# Fitting a nanobody to a RelE/ParE family toxin

The surface covered by this binder brings together an N-terminal loop, a second short loop, a few strand residues and helices that mix lysines with hydrophobic side chains. It belongs to a RelE/ParE family toxin from a type II toxin-antitoxin system of Corynebacterium.

Target sequence: MAGGFMYRNQIRWYAPGGESDPVSKREFKALSKEGQGALGAKLKRLAKAEIGVQDLRHIRGELYEVRVQVGGNHYRAMLIQDSPVHYIIL

Starting nanobody (VHH): QVQLVESGGGLVQAGGSLRLSCAASRRTDSFGAMAWFRQAPGKEREFVAKIYTDDDSTTYGDSVKGRFTISRDKGKNTVYLQMDSLKPEDTAVYYCAAADLPFALLDESGYDYWGQGTQVTVSS

Here is the predicted structure of the unmutated complex.
């Protein structure tokens, strides 16, 4: 039987030195539980190609912003689109 | 605190099979993904296989594709690695890993929780 939607996009933490615990990951993990949940859910949709860059705010060049609002709070993450199927969280 | 405990490692002759298990302290559905890595002496830790827990889709490292199968019991705490047609170059410590989010899953930075490892030795 046909399965669920597959992950078509790769999302990576910005890790220029190849580090296993990059600052971008640490900053995301320092968000509130609410922020991690809401931003994480939208990033998961991006990873599954349920949304694309046309659903994100374009800042300039390859730079985009993922934004969510929950309970009056705003959370955001900056992304670089490194290729049509590859994103880097800054 | 999440705990992952690997088991099923051991000594096996080339051409043989082993099945590794990884018991998590919570249901595997609570993670975004789970994976196996391995590290041979003097080498960097290498991605082996991953499974996305929402749709059970899988990805394999090139050196194990066609020989290894990652799986899990839906609704349970365990992920498995079935290793067939084993070669001496498969000798390594095998690590179970889990990620809260399904990001960067081909390298170590994507995983939040790690087991202690289980030794697999394949003799010629």
């Amino acid at each position: 039987m046909a399965g669920g939607f597959m992950y078509r996009n790769q999302i990576r933490w910005y890790a220029p030195g190849g580090e296993s615990d990059p600052v971008s990951k640490r900053e995301f993990k320092a968000l509130s539980k609410e922020g991690q949940g809401a931003l994480g859910a939208k990033l998961k949709r991006l990873a599954k190609a349920e949304i694309g860059v046309q659903d994100l705010r374009h800042i300039r060049g390859e730079l985009y912003e993922v934004r969510v609002q929950v309970g009056g709070n705003h959370y955001r993450a900056m992304l670089i689109q490194d290729s049509p199927v590859h994103y880097i969280i800054l | 605190q999440v705990q992952l405990v690997e088991s099923g490692g051991g000594l096996v002759q080339a051409g043989g099979s082993l099945r590794l298990s990884c018991a998590a302290s919570r249901r595997t559905d609570s993670f975004g993904a789970m994976a196996w890595f391995r590290q041979a002496p003097g080498k960097e830790r290498e991605f082996v296989a991953k499974i996305y827990t929402d749709d059970d889709s899988t990805t394999y490292g090139d050196s194990v594709k066609g020989r290894f199968t990652i799986s899990r019991d839906k609704g349970k705490n365990t992920v498995y690695l079935q290793m067939d047609s084993l070669k001496p170059e498969d000798t390594a410590v095998y690590y179970c890993a889990a990620a809260d989010l399904p990001f960067a899953l081909l390298d170590e930075s994507g995983y939040d929780y790690w087991g202690q490892g289980t030794q697999v030795t394949v003799s010629s």

Nothing here is measured in a lab: the structures are computed, and each effect is judged by how a model scores the interface. Residues are numbered sequentially along each chain, without an antibody numbering scheme. Every swap is made in the binder, and each variant is compared with the template, the best design up to that point.

## The binding loops and the edges of the site

What does D112T, which replaces an acid in CDR3 with a small neutral side chain, do to the starting design?

Prediction: The swap is deleterious. Neither design can be placed reliably on the target, so contacts cannot explain the difference. The starting design remains the template.

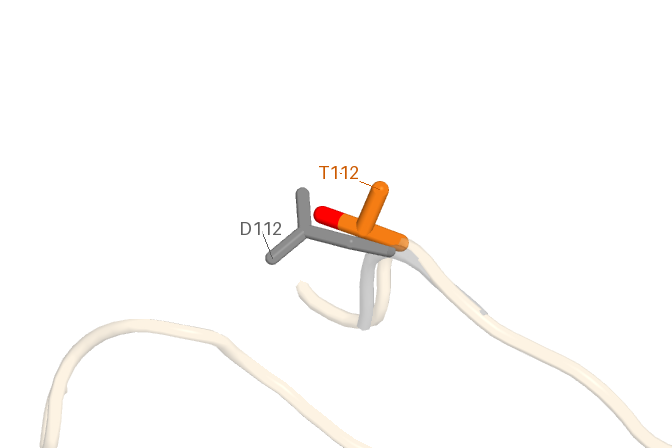
D112T with the old binder laid onto the new pose, the old side chain gray and the new one orange; target residues, blue in close-ups, are too distant to be drawn here. Each close-up shows one of several predicted models, with close polar atoms joined by dashes; the description keeps to bonds found in a majority of the models.

How does the design respond to S57N, a hydroxyl exchanged for an amide in CDR2?

Prediction: Predicted binding is improved. The previously uncertain complex takes on a defined arrangement, with binder Asn57 resting against target Gly3. An amide may suit this glycine-rich stretch, where the backbone is easy to reach. S57N joins the template.

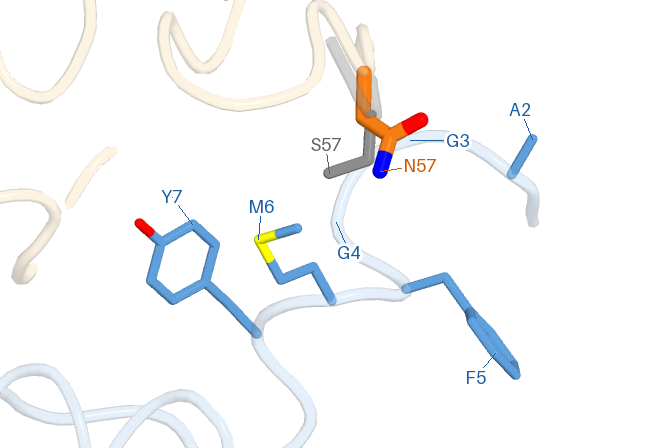
S57N beside the target's Ala2 through Tyr7.

What follows from S109Y, which puts an aromatic ring in CDR3?

Prediction: This variant is inferior by the score. Binder Ser109 lies against target Ser20 and Pro22, whereas tyrosine reaches Gly18, Glu19 and Ser20 and hydrogen-bonds to the Gly18 backbone. The binder's backbone bond to target Lys25 survives, but the nanobody shifts.

Binder Phe103 and Ala104 gain contact with target Phe28 and Trp13, respectively. Meanwhile, binder Asp54 loses its hydrogen bond to target Tyr7, and binder Asp55 and Leu101 part from target Met6 and Gly40. The shift seems to cost more than it gains, and Ser109 stays.

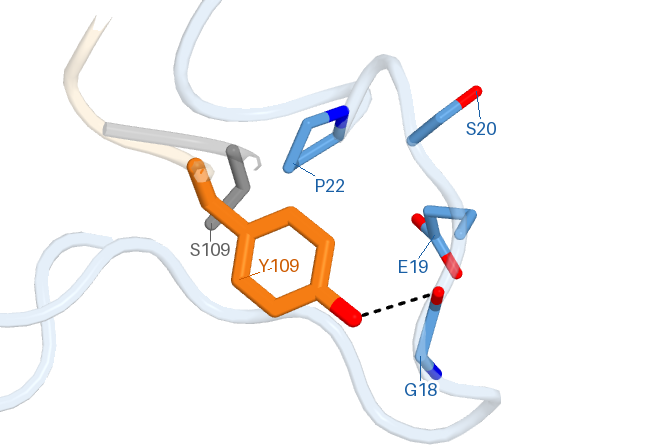
S109Y with target Gly18, Glu19, Ser20 and Pro22.

## The lysines on the helices

With Asn57 in place, what is the effect of D112S?

Prediction: The swap is predicted to be strongly deleterious. In the template, binder Asp112 forms salt bridges with target Lys25 and Lys29. With serine, the model finds no dependable binding mode. Both serine and threonine remove the negative charge, which is probably what this position contributes.

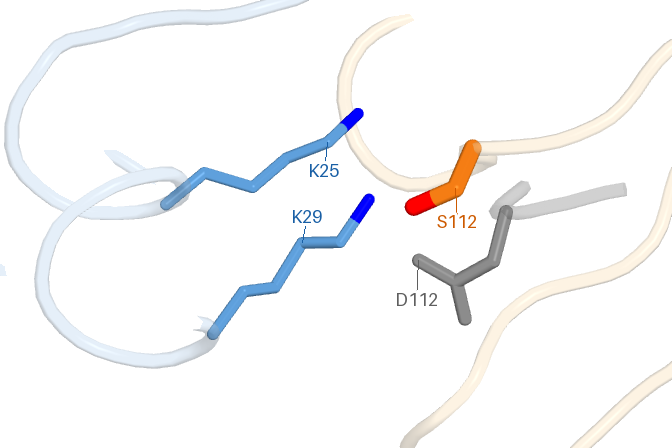
D112S near target Lys25 and Lys29.

What if two acids become branched hydrophobic residues, in D54V+D112I?

Prediction: Predicted binding is greatly reduced. Binder Asp54, in CDR2, touches target Met6, hydrogen-bonds to Tyr7 and pairs with Lys44 and Lys48. Valine cannot make those polar interactions, nor can isoleucine replace the salt bridges of binder Asp112. The nanobody's placement becomes uncertain, and the share owed to each swap is unknown. Both aspartates stay.

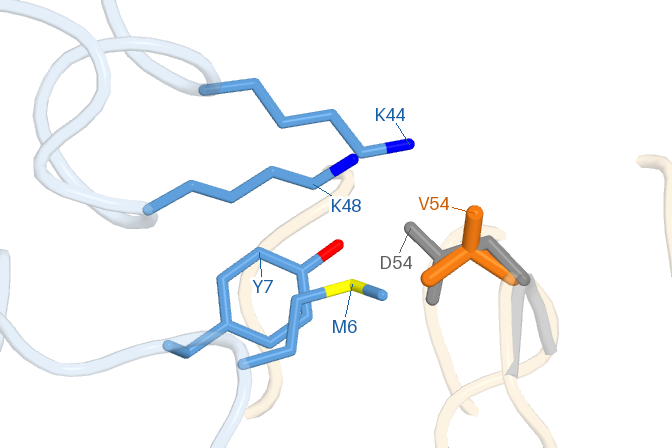
D54V laid onto the template's pose, with target Met6, Tyr7, Lys44 and Lys48.

## The hydrophobic patch and the CDR2 face

How does CDR3 take F103Y+D107W, which adds a hydroxyl to a ring and trades an acid for an indole?

Prediction: The pair is far inferior by the score. Binder Phe103 nestles among target Ile11, Leu43, Lys44 and Ile89, while binder Asp107 forms a salt bridge with target Arg12. The variant has no reliable fit. A hydroxyl in oily surroundings, a lost charge pair or the added bulk could each be responsible, and the template is kept.

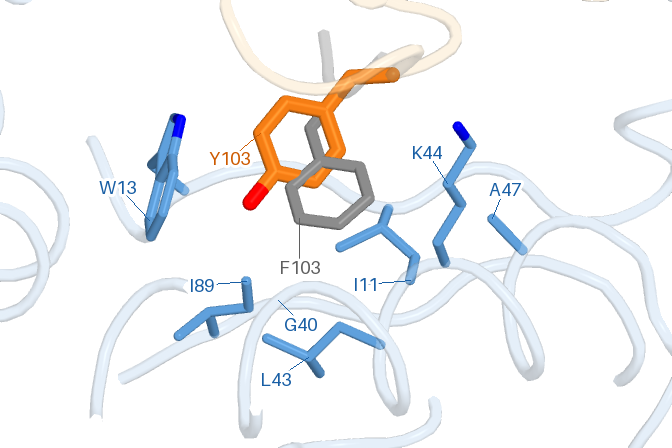
F103Y laid onto the template's pose, among target residues including Ile11, Leu43, Lys44 and Ile89.

What about T59I, which makes a CDR2 side chain more hydrophobic while keeping its branching?

Prediction: It is strongly deleterious. Binder Thr59 makes no consistent contact with the target, yet the isoleucine variant cannot be positioned with confidence. The contacts do not explain this result, and threonine is retained.

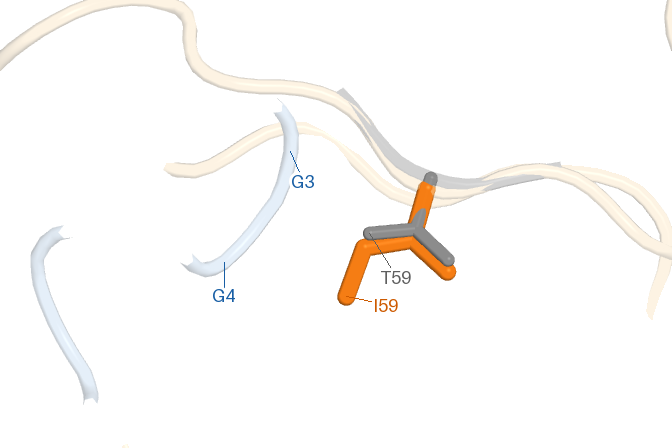
T59I laid onto the template's pose, with target Gly3 and Gly4.

What happens when CDR2 receives Y52L+D54P?

Prediction: Predicted binding is sharply reduced. In the template, binder Tyr52 leans on target Tyr7, beside the polar network of binder Asp54. The variant's position is unresolved. Proline removes the charge and restricts the backbone, which could be enough, but leucine may contribute too. Neither swap is kept.

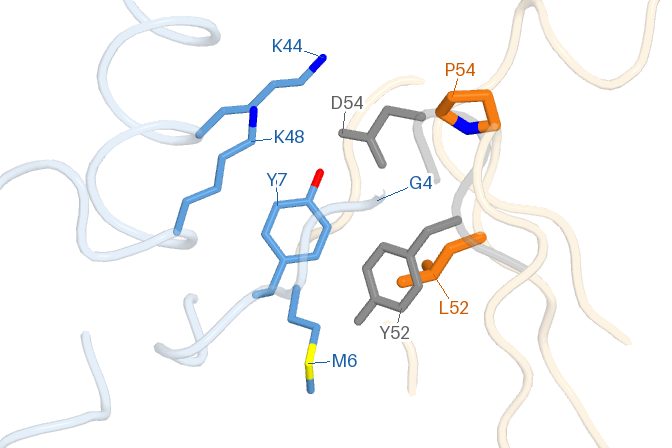
Y52L+D54P with target Gly4, Met6, Tyr7, Lys44 and Lys48.

How does L101V, a shorter hydrophobic side chain in CDR3, compare?

Prediction: It is far inferior to the template by the score. Binder Leu101 contacts target Phe28 and Gly40, and valine yields no trustworthy complex. A glycine leaves a hollow in a helix surface, and valine may lack the reach or shape to fill it.

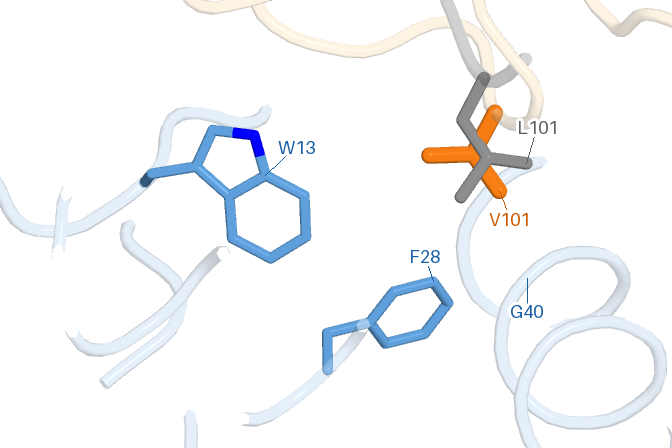
L101V with target Trp13, Phe28 and Gly40.

And L101I, which keeps leucine's size but moves its branch?

Prediction: This swap is also strongly deleterious. Leucine's fit against target Phe28 and Gly40 again gives way to an uncertain arrangement, so size alone is not the explanation. Valine and isoleucine both branch next to the backbone, suggesting that the packing or the loop's shape favors leucine's more distant branch. Leu101 stays.

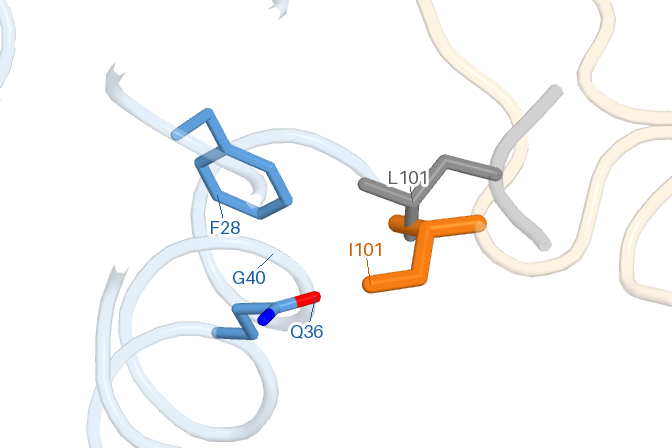
L101I with target Phe28, Gln36 and Gly40.

What comes of F103E+S109F, removing a ring at one CDR3 position and adding one at another?

Prediction: A large reduction in binding is expected. The variant has no well-defined placement. Glutamate is probably a poor substitute for binder Phe103 among target Ile11, Leu43 and Ile89, and a ring may crowd the spot where binder Ser109 meets target Ser20 and Pro22. The effects cannot be separated, and both swaps are dropped.

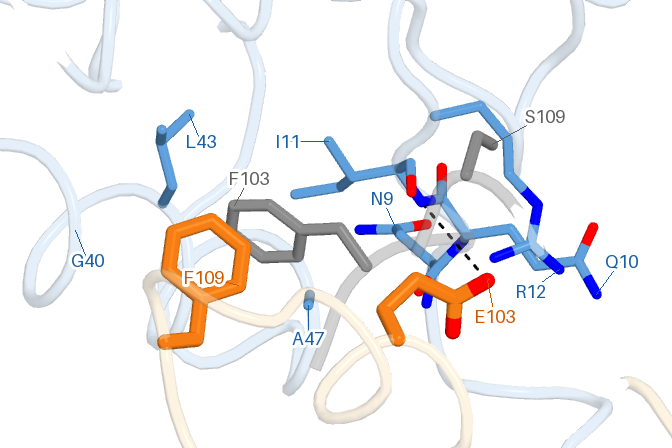
F103E+S109F with target residues including Ile11, Arg12, Leu43 and Ala47.

## The target's Arg12 and N-terminal loop

What does D107E do by lengthening a CDR3 acid by one carbon?

Prediction: The swap is predicted to be beneficial. Glutamate keeps the salt bridge that aspartate makes with target Arg12. Elsewhere, binder Asn57 now touches target Gly4 and hydrogen-bonds to its backbone. The longer side chain may preserve the charge pair while letting CDR2 settle. The template now carries S57N+D107E.

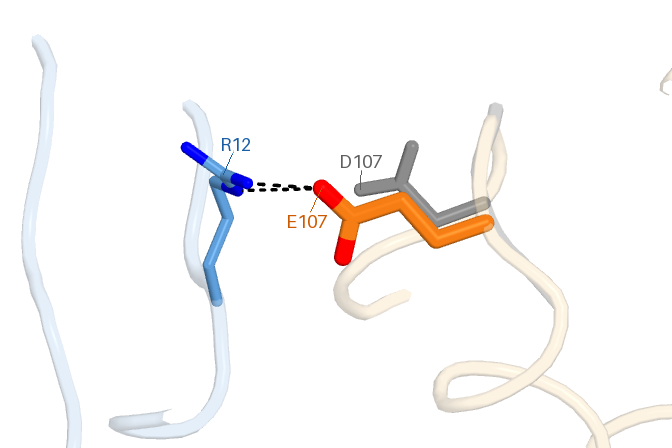
D107E beside target Arg12.

On this template, how does Y52F+D54P fare in CDR2?

Prediction: It is far inferior by the score. Phenylalanine maintains tyrosine's contact with target Tyr7. Binder Pro54, however, only grazes target Met6, giving up aspartate's hydrogen bond to Tyr7 and its salt bridges with Lys44 and Lys48. Binder Asn57 also loses its bond to the target Gly4 backbone. These losses point toward proline, although that swap is not tested alone. The template stands.

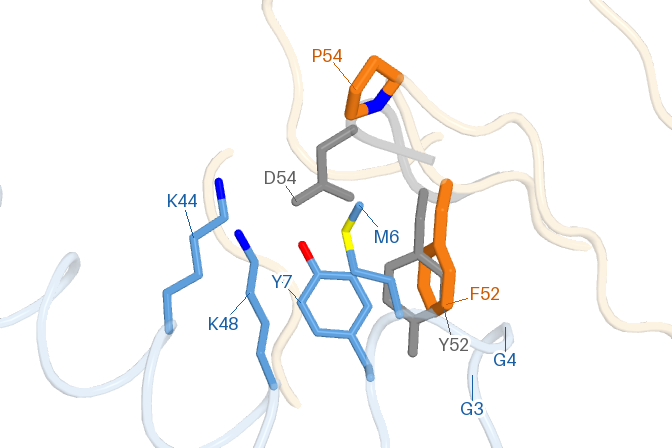
Y52F+D54P with target Gly3, Gly4, Met6, Tyr7, Lys44 and Lys48.

What is the result of Y52I+L106R, an aliphatic residue in CDR2 together with a positive charge in CDR3?

Prediction: Predicted binding is greatly improved. Binder Ile52 sits against target Tyr7, as tyrosine does, and neither leucine nor arginine at binder position 106 makes lasting contact with the target. Binder Asp55 newly meets target Gly4, with a hydrogen bond between their backbones. A closer fit of CDR2 may underlie the gain, but neither swap can be credited alone. Both enter the template.

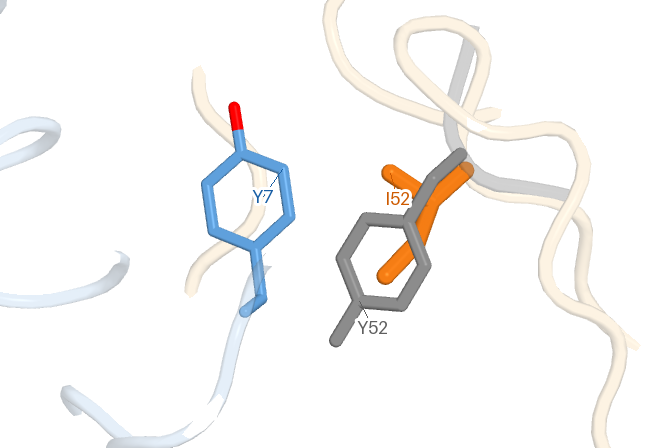
Y52I beside target Tyr7.

## Where the strands meet a helix

What happens with F103D, a short acid in place of the CDR3 ring?

Prediction: The swap is strongly deleterious. Binder Phe103 fits among target Ile11, Leu43, Lys44 and Ile89, whereas aspartate leaves the complex undefined. Despite the nearby lysine, this patch is mostly nonpolar, so an acid probably both underfills it and pays a price for shedding water. Phenylalanine stays.

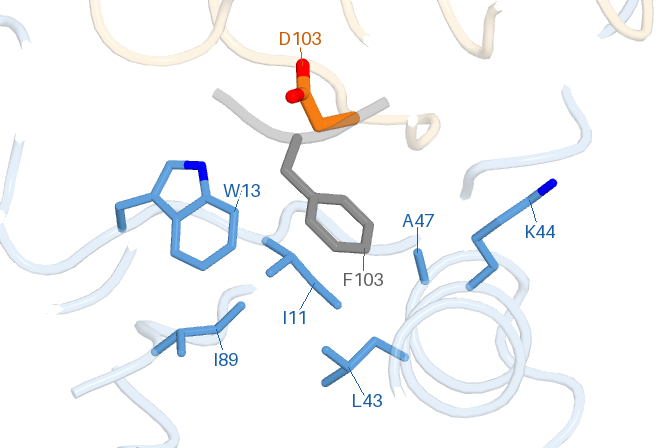
F103D laid onto the template's pose, with target Ile11, Trp13, Leu43, Lys44, Ala47 and Ile89.

What does F103Y do on its own, keeping the ring and adding a hydroxyl?

Prediction: Predicted binding is greatly reduced. Tyrosine gives no reliable counterpart to phenylalanine's fit in the same patch, which may offer neither room nor a partner for the hydroxyl. This swap could therefore account for the F103Y+D107W result, though the templates differ and tryptophan's own effect remains unknown. It is not adopted.

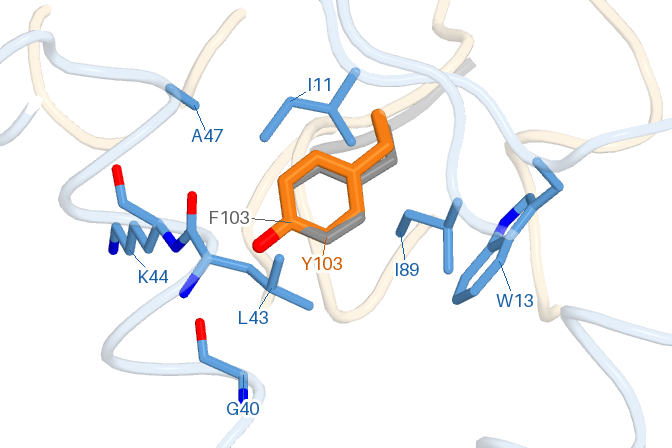
F103Y among target residues including Ile11, Leu43, Lys44 and Ile89.

## The interface as a whole

The best design carries Y52I+S57N+L106R+D107E. It is far superior to the start by the score, and its interface is modelled with confidence.

Final sequence: QVQLVESGGGLVQAGGSLRLSCAASRRTDSFGAMAWFRQAPGKEREFVAKIITDDDNTTYGDSVKGRFTISRDKGKNTVYLQMDSLKPEDTAVYYCAAADLPFALREESGYDYWGQGTQVTVSS

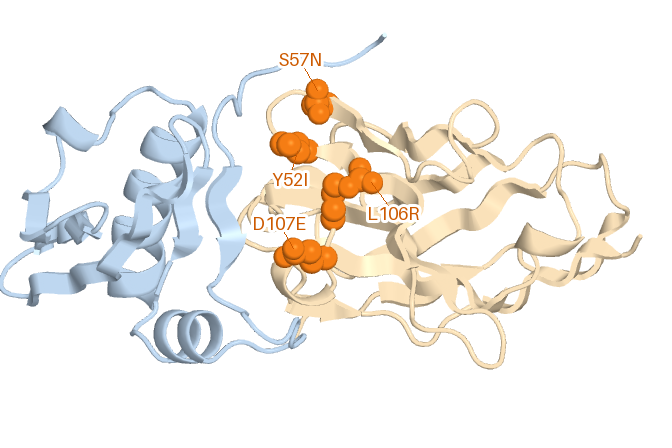
The final complex, with the target pale blue, the binder pale orange and the side chains of Y52I+S57N+L106R+D107E as orange spheres.

The predictions favor a closely fitted hydrophobic center in CDR3. Binder Phe103 occupies the patch around target Ile11, Leu43 and Ile89, and binder Leu101 covers target Phe28, Gly40 and Lys44. Even near relatives, tyrosine at 103 and isoleucine or valine at 101, are strongly disfavored.

Around that center, they favor acids facing the target's positive charges. Binder Asp54 pairs with target Lys44 and Lys48, and binder Asp112 with target Lys25 and Lys29. At binder position 107, glutamate is preferred to aspartate opposite target Arg12. Binder Asp100 also pairs with target Lys29, although no variant tests it.

Along the target's N-terminal loop, the favored design uses binder Asp55 and Asn57 to hydrogen-bond to the backbone, and it places binder Ile52, introduced together with Arg106, against target Tyr7. The predictions argue against removing the acids at binder positions 54 and 112, putting a polar group at 103 or placing a large ring at 109. They also favor keeping binder Thr59 over isoleucine, even though it has no regular contact with the target.